# Mutations in a nanobody against a Flavobacteriaceae pentapeptide repeat-containing protein

Target, the pentapeptide repeat-containing protein: MTNEIPKYIGDLLERYEKGEREFPNCDFEVHENLQHLTLDDSNLQGSMFFSADFTGTSFRNCNLKNCGFKCCKFERVDFTNADLSGSLLSGAEFINCKFSNAKFDGADWYGYTITTEEFVSLILNEDNES

Starting nanobody binder, numbered sequentially: QVQLVETGGGLVQPGGSLRLSCAASGFDIKYRLIGWARQVPGKGLEWVSYIIGKDDIDYQSSVKGRFTISRDNAKSTVYLQMNSLKPEDTAVYYCARARSPGRRGFGISDFAYWGQGTQVTVSS

Structure prediction before any mutation:
């Protein structure tokens, strides 16, 4: 049974303001403005993004399982308690993000399947390498 | 600390082959973008090839089909097999690693950690 899948971020945000939190399998147009949004507590599982810029967006407590995030930019994004398990992360950049209790198990990183511990260490250790 | 050490350079005749090796330490090469750049006499520094992850490989157009990059994760070593060498391939070859683990695109300026280089001379 198909709930109407939002095609545009504006439609999703209107529904979010009304209290909806179930937005699985979204497939927005490339280059929609996804910066500085609050999408906390949402189910976005299976949603596909390509080359999107999420600067300043919050995904606290989001279900992001099996999302496509190829070549996305995550600058100052809050992933606290978010579940990105199984997501496609090749080409994604993470800059000054929060990852408290975030999950990445089974995510794809350039053809490798990676664990949460491995992925978080990879991203955070960038800042500690000298 | 990140270290990259190149070996395998030398003098070779046109049409010949060389294999360069890059021993990496201080990080796990499995998940990182590592590649090769070269300094051709009288020209600027240019990227040659890179590998990231399992199968994400690219080559500069001038070497495509002649050079092959590969990696041995257990030995923490990256290789550049150079076949059908030409005099214009004469350069100091550098192993290099990008600073960021993920990339939206790639250019020479994305390399941040460099080896000391190895000379390759292709001459009759």
């Amino acid at each position: 049974m198909t709930n109407e899948i939002p095609k545009y971020i504006g439609d999703l945000l209107e529904r979010y303001e009304k209290g909806e939190r179930e937005f699985p399998n979204c497939d927005f147009e490339v280059h929609e403005n996804l910066q500085h949004l609050t999408l906390d507590d949402s189910n976005l599982q299976g949603s596909m993004f390509f080359s999107a810029d999420f600067t300043g967006t919050s995904f606290r407590n989001c279900n992001l399982k099996n999302c496509g995030f190829k070549c996305c930019k995550f600058e100052r994004v809050d992933f606290t308690n978010a579940d990105l398990s199984g997501s496609l992360l090749s080409g994604a950049e993470f800059i000054n993000c929060k990852f408290s209790n975030a999950k990445f198990d089974g995510a794809d990183w350039y053809g490798y399947t990676i664990t949460t511990e491995e992925f978080v260490s990879l991203i955070l250790n960038e800042d500690n390498e000298s | 600390q990140v270290q990259l050490v190149e070996t395998g350079g030398g003098l070779v005749q046109p049409g010949g082959s060389l294999r360069l090796s890059c021993a990496a330490s201080g990080f796990d090469i499995k998940y990182r973008l590592i590649g090769w750049a070269r300094q051709v006499p009288g020209k600027g520094l240019e990227w040659v090839s890179y590998i990231i992850g399992k199968d994400d490989i690219d080559y500069q157009s001038s070497v495509k089909g002649r050079f092959t990059i590969s990696r041995d994760n257990a030995k923490s070593t990256v290789y550049l097999q150079m076949n059908s060498l030409k005099p214009e391939d004469t350069a100091v070859y550098y192993c290099a690693r990008a600073r960021s683990p993920g990339r939206r695109g790639f250019g020479i300026s994305d390399f941040a950690y460099w080896g000391q280089g190895t000379q390759v001379t292709v001459s009759s």

All structures and outcomes below came from computational prediction, and none was measured experimentally.

## Arginine 32 to asparagine, isoleucine 52 to methionine, aspartate 56 to tyrosine

These binder mutations were computed to be unfavorable, so the starting design remained the template, the best design so far. Its Arg32 (CDR1) had rested against target Leu122, and its Ile52 and Asp56 (CDR2) against target Tyr110. The candidate could not be placed reliably, leaving the cause unclear.

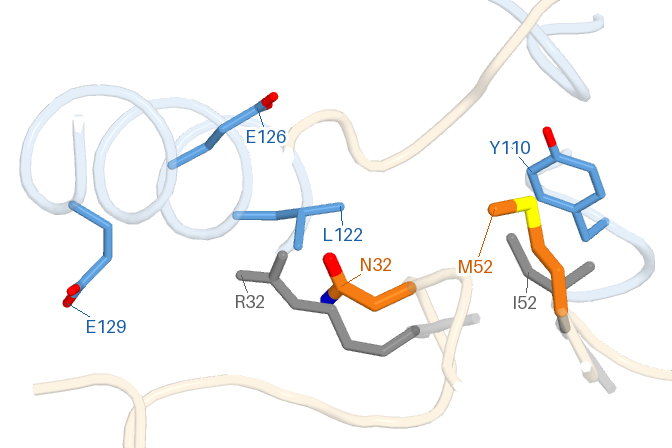
Arginine 32 to asparagine and isoleucine 52 to methionine (old side chains gray, new orange), with target residues including Tyr110 and Leu122 in blue. In every panel, a dashed line is a polar contact in that particular model; a bond that most other predictions lack is treated as absent in the text.

## Tyrosine 31 to leucine, isoleucine 52 to arginine

The modelled interface improved, and this candidate became the template. In CDR1, Leu31 kept the backbone hydrogen bond to target Trp109 and packing against Trp109, Tyr112 and Leu122, but lost target Ile114 and Glu118. Binder Lys30 gained a salt bridge to that glutamate, while binder Arg52 added a hydrogen bond to the existing packing against target Tyr110. Arginine's long chain and polar tip may suit tyrosine, although neither mutation was tested alone.

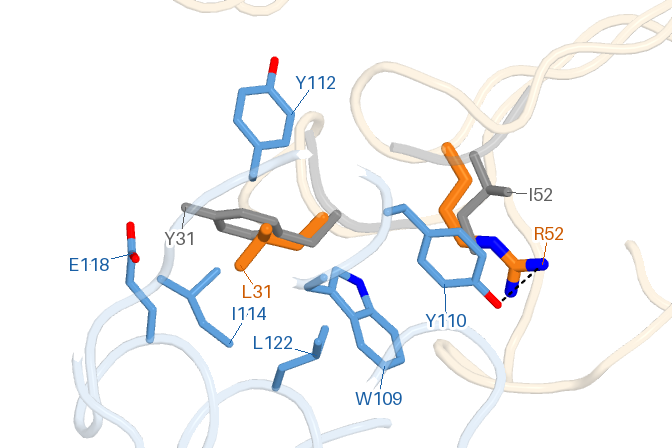
Tyrosine 31 to leucine and isoleucine 52 to arginine, with target Trp109, Tyr110, Tyr112 and Leu122.

## Lysine 30 to isoleucine, lysine 54 to tyrosine, glycine 105 to phenylalanine

This combination was predicted to be strongly advantageous and was carried forward as the template. Binder Ile30 stayed against target Tyr112 but gave up the salt bridge. Binder Tyr54 preserved lysine's backbone bond to target Tyr110 and packing against Gly111 and Tyr112, while Phe105 in CDR3 made no lasting contact. Binder Asp55 and Gly102 gained hydrogen bonds to target Gly111 and Tyr110, respectively, as the framework lost its bonds to target Tyr112. The benefit may therefore have been indirect, through better seating of the loops.

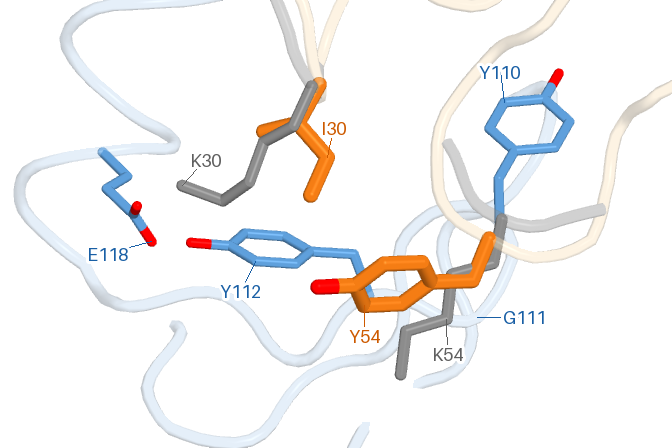
Lysine 54 to tyrosine and lysine 30 to isoleucine, with target Tyr110, Gly111, Tyr112 and Glu118.

## Arginine 52 to tyrosine, glycine 53 to valine, glycine 102 to leucine

The modelled interface deteriorated sharply, and no dependable arrangement emerged. Binder Arg52 and Gly102 had hydrogen-bonded to target Tyr110, which binder Gly53 only grazed. Replacing the glycines may have crowded the loops.

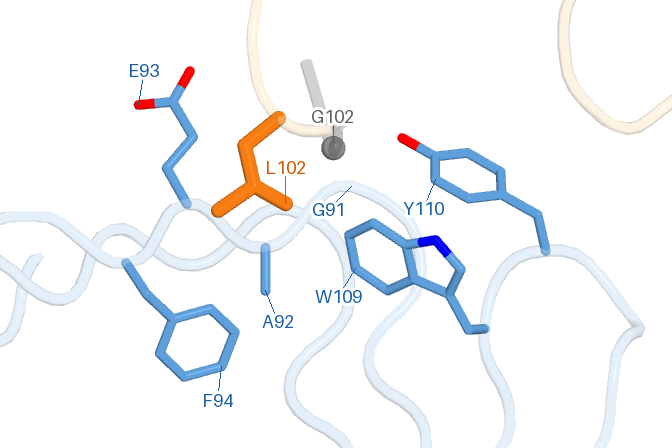
Glycine 102 to leucine, with target Glu93, Phe94, Trp109 and Tyr110.

## Leucine 31 to tyrosine, arginine 52 to isoleucine, tyrosine 54 to lysine

Restoring these starting residues was computed to be highly unfavorable. In the template, these positions had gripped target Trp109 through Tyr112; the candidate's placement was uncertain. Binder Ile30 and Phe105 apparently could not sustain the earlier gain by themselves.

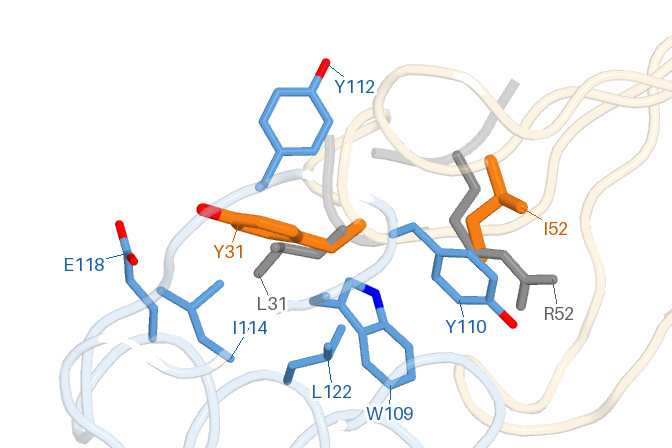
Leucine 31 to tyrosine and arginine 52 to isoleucine, with target Trp109, Tyr110 and Tyr112.

## Arginine 32 to tyrosine, arginine 52 to isoleucine

This pair was predicted to be severely damaging. It replaced the arginines that had met target Leu122 and Tyr110, and yielded no trustworthy complex. Isoleucine cannot form arginine's side-chain hydrogen bond, which may have contributed.

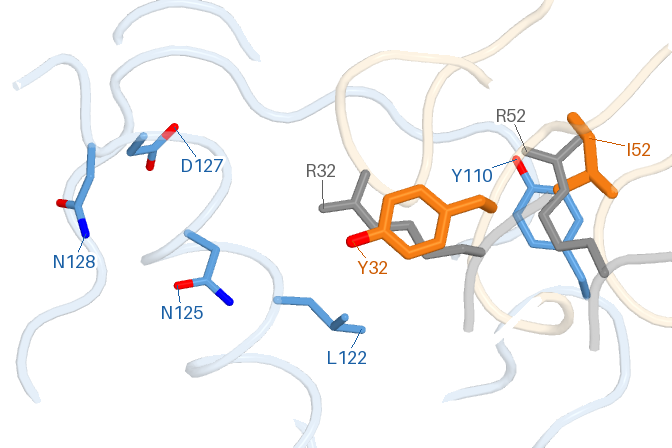
Arginine 32 to tyrosine and arginine 52 to isoleucine, with target Tyr110 and Leu122.

## Isoleucine 30 to arginine, aspartate 55 to glycine, tyrosine 113 to lysine

Here the modelled interface deteriorated. Binder Arg30 kept touching target Tyr112 and formed a salt bridge with Glu118, but binder Gly55 lost aspartate's hold on target Tyr110 and Gly111. That loss plausibly outweighed the new charge pair. Position 113 in CDR3 was peripheral before and after.

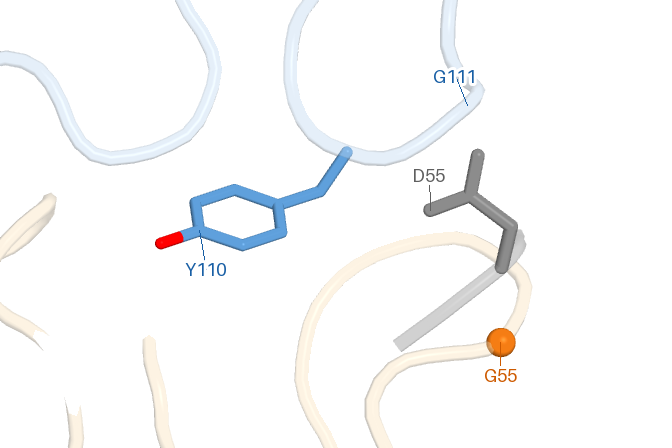
Aspartate 55 to glycine, with target Tyr110 and Gly111.

## Aspartate 55 to serine, arginine 99 to tyrosine, proline 101 to leucine

The candidate was computed to be very unfavorable. Binder Ser55 lost the bond to target Gly111, and Tyr99 in CDR3 lost the salt bridge to target Glu129. The binder shifted, its Leu101 backbone bonding to target Glu126 and its Arg32 and Arg97 pairing with target Glu129, apparently without compensating.

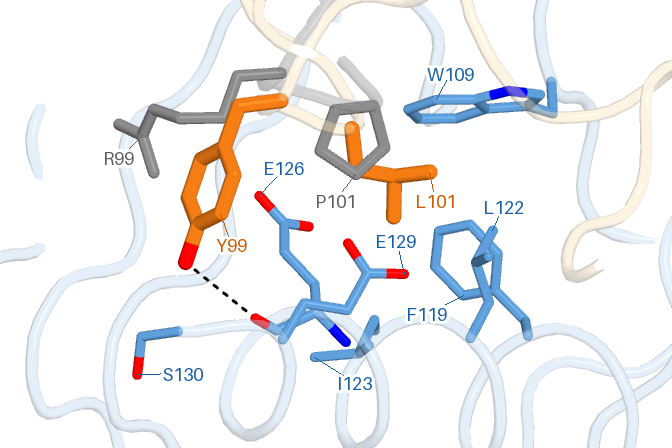
Proline 101 to leucine and arginine 99 to tyrosine, with target Trp109, Leu122, Glu126 and Glu129.

## Leucine 31 to tyrosine, proline 101 to leucine, glycine 102 to isoleucine

Heavy damage was predicted for these mutations. Each enlarged a binder residue lying against target Trp109 or Tyr110. Crowding was a possible cause, but the model was too uncertain to show it.

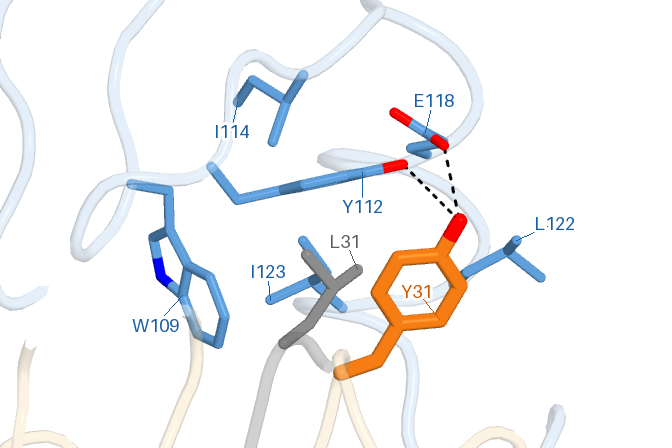
Leucine 31 to tyrosine, with target Trp109, Tyr112 and Leu122.

## Aspartate 28 to serine, aspartate 55 to glycine, aspartate 56 to glutamate

The computed effect was strongly unfavorable. Binder Ser28 removed a negative charge near target Glu118, and binder Glu56 still lay against target Tyr110. Binder Gly55 kept only its backbone bond to that tyrosine, suggesting that aspartate's other contacts mattered more than relieving repulsion.

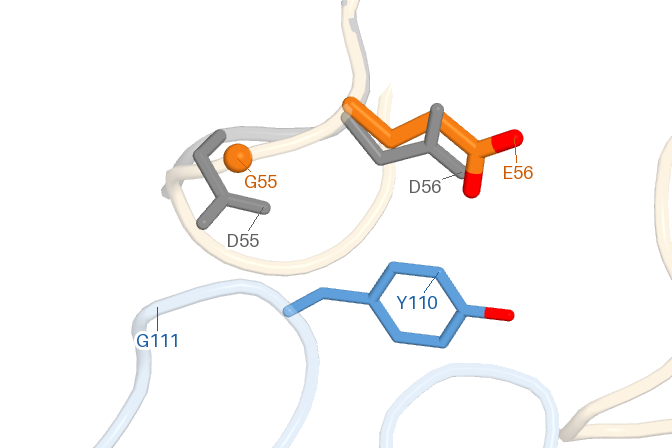
Aspartate 55 to glycine and aspartate 56 to glutamate, with target Tyr110 and Gly111.

## Aspartate 55 to tyrosine, arginine 99 to histidine, glycine 102 to glutamate

The modelled interface deteriorated greatly. Binder Tyr55 touched target Gly111 without bonding to it, and binder His99 lost the salt bridge. As the binder moved, its Glu102 took Pro101's place against target Trp109 and Leu122, probably a poor setting for a charge.

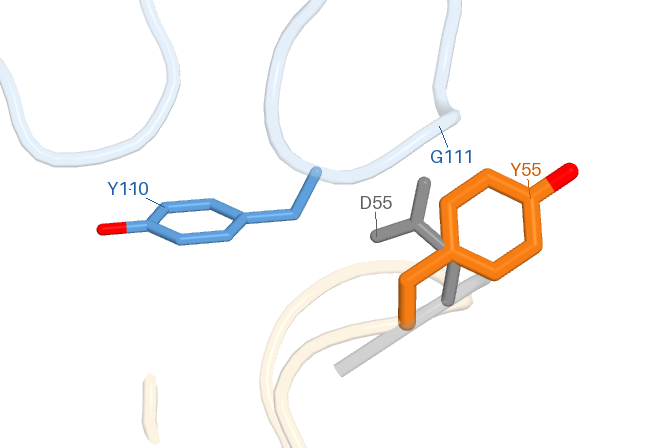
Aspartate 55 to tyrosine, with target Tyr110 and Gly111.

## Arginine 52 to leucine, aspartate 56 to tyrosine, proline 101 to leucine

These mutations were predicted to be highly damaging. Binder Leu52 and Tyr56 both touched target Tyr110, but arginine's hydrogen bond was gone. Binder Leu101 additionally reached target Ile123 and Glu126 in a shifted complex, so broader packing did not ensure a better prediction.

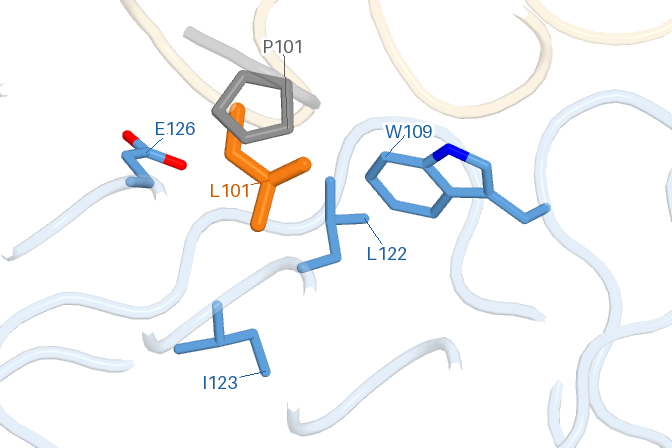
Proline 101 to leucine, with target Trp109, Leu122, Ile123 and Glu126.

## Arginine 32 to phenylalanine, aspartate 55 to tyrosine

Together, the aromatic replacements were computed to be very unfavorable. Binder Phe32 retained contact with target Leu122, while binder Tyr55 hydrogen-bonded to target Ser90 instead of Gly111. Binder Gly102 lost its bond to target Tyr110, hinting that the disturbance reached CDR3.

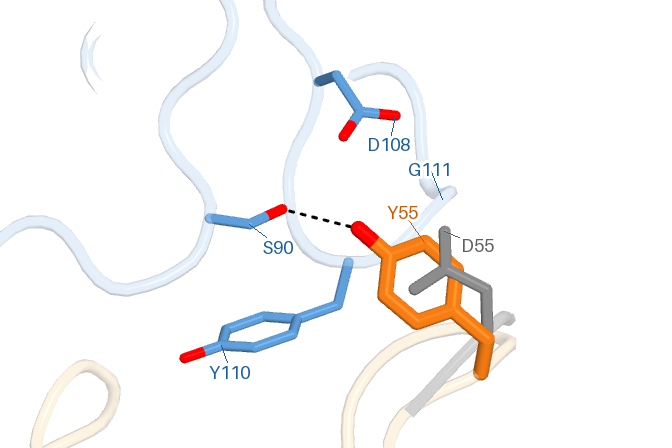
Aspartate 55 to tyrosine, with target Ser90, Asp108, Tyr110 and Gly111.

## Arginine 52 to serine, arginine 97 to glutamine

The modelled interface worsened steeply, with no reliable placement. Binder Arg97 had only brushed target Asp127, so losing binder Arg52's reach to target Tyr110 seemed the likelier cause, though a structural role for Arg97 remained possible.

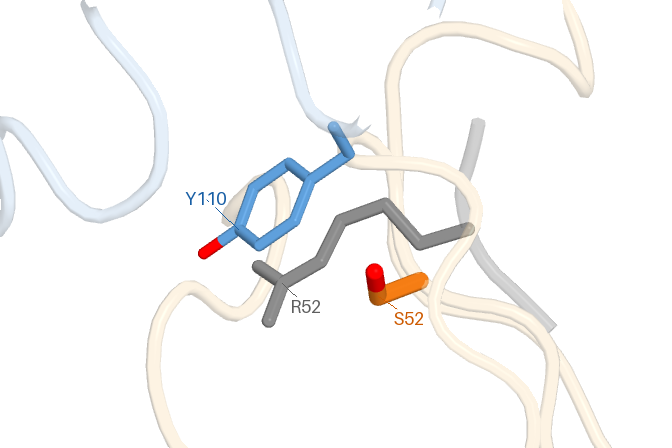
Arginine 52 to serine, superimposed on the template's pose, with target Tyr110.

## Arginine 52 to lysine, proline 101 to glycine

This candidate was predicted to be far less favorable than the template. Binder Lys52 kept the charge and touched target Trp109 and Tyr110, but made no hydrogen bond. Binder Gly101 largely lost proline's packing, and the binder shifted. Both arginine's bonding geometry and proline's rigidity may have mattered.

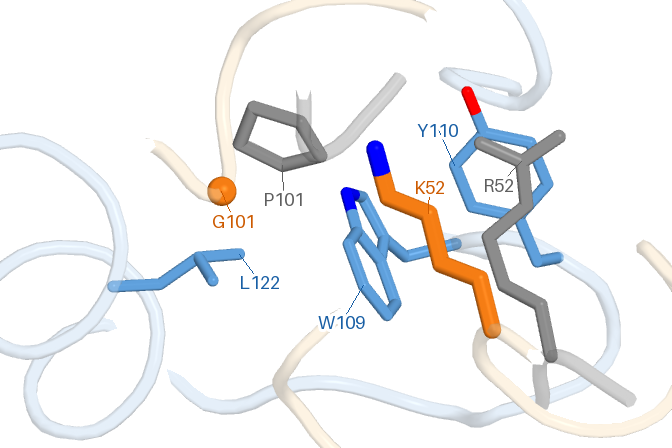
Proline 101 to glycine and arginine 52 to lysine, with target Trp109, Tyr110 and Leu122.

## Leucine 31 to serine, aspartate 55 to asparagine, glycine 102 to glutamine

A large deterioration was computed. Binder Ser31 lost target Trp109 and Tyr112, and binder Asn55 lost target Gly111. Binder Gln102 left target Tyr110 for Phe94 and Ile123 as the complex rearranged, consistent with a looser hold on the central segment.

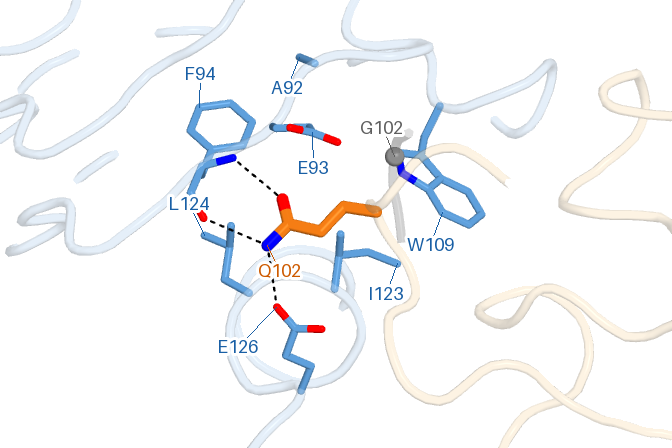
Glycine 102 to glutamine, with target Phe94, Trp109 and Ile123.

## The final template and what the predictions favored

The best design carried tyrosine 31 to leucine, isoleucine 52 to arginine, lysine 30 to isoleucine, lysine 54 to tyrosine and glycine 105 to phenylalanine. Its interface was confidently modelled and computed to be far more favorable than the starting one.

Final sequence: QVQLVETGGGLVQPGGSLRLSCAASGFDIILRLIGWARQVPGKGLEWVSYIRGYDDIDYQSSVKGRFTISRDNAKSTVYLQMNSLKPEDTAVYYCARARSPGRRFFGISDFAYWGQGTQVTVSS

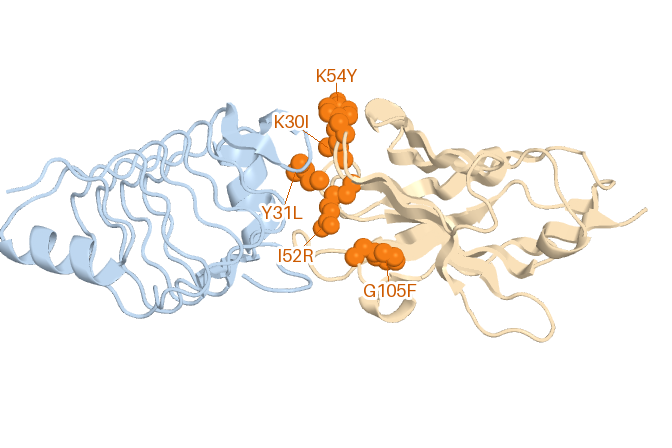
The final complex, with the target pale blue, the binder pale orange and mutated side chains as orange spheres.

The predictions favored a binder that surrounded target Trp109 through Tyr112 and covered target Leu122. In CDR1, this meant aliphatic Ile30 and Leu31 beside the long side chain of Arg32. In CDR2, it meant Arg52 to pack and hydrogen-bond, Tyr54 and Asp56 to pack, and Asp55 to bond with the target backbone despite nearby target Asp108. In CDR3, it meant compact Pro101 and Gly102, with Arg99 and Arg103 paired to target Glu129 and Glu93.

The predictions disfavored every candidate that replaced binder Arg32, Arg52, Asp55, Pro101 or Gly102, even where new salt bridges or extra packing appeared. Because mutations always came in groups, these preferences for individual positions remained inferences.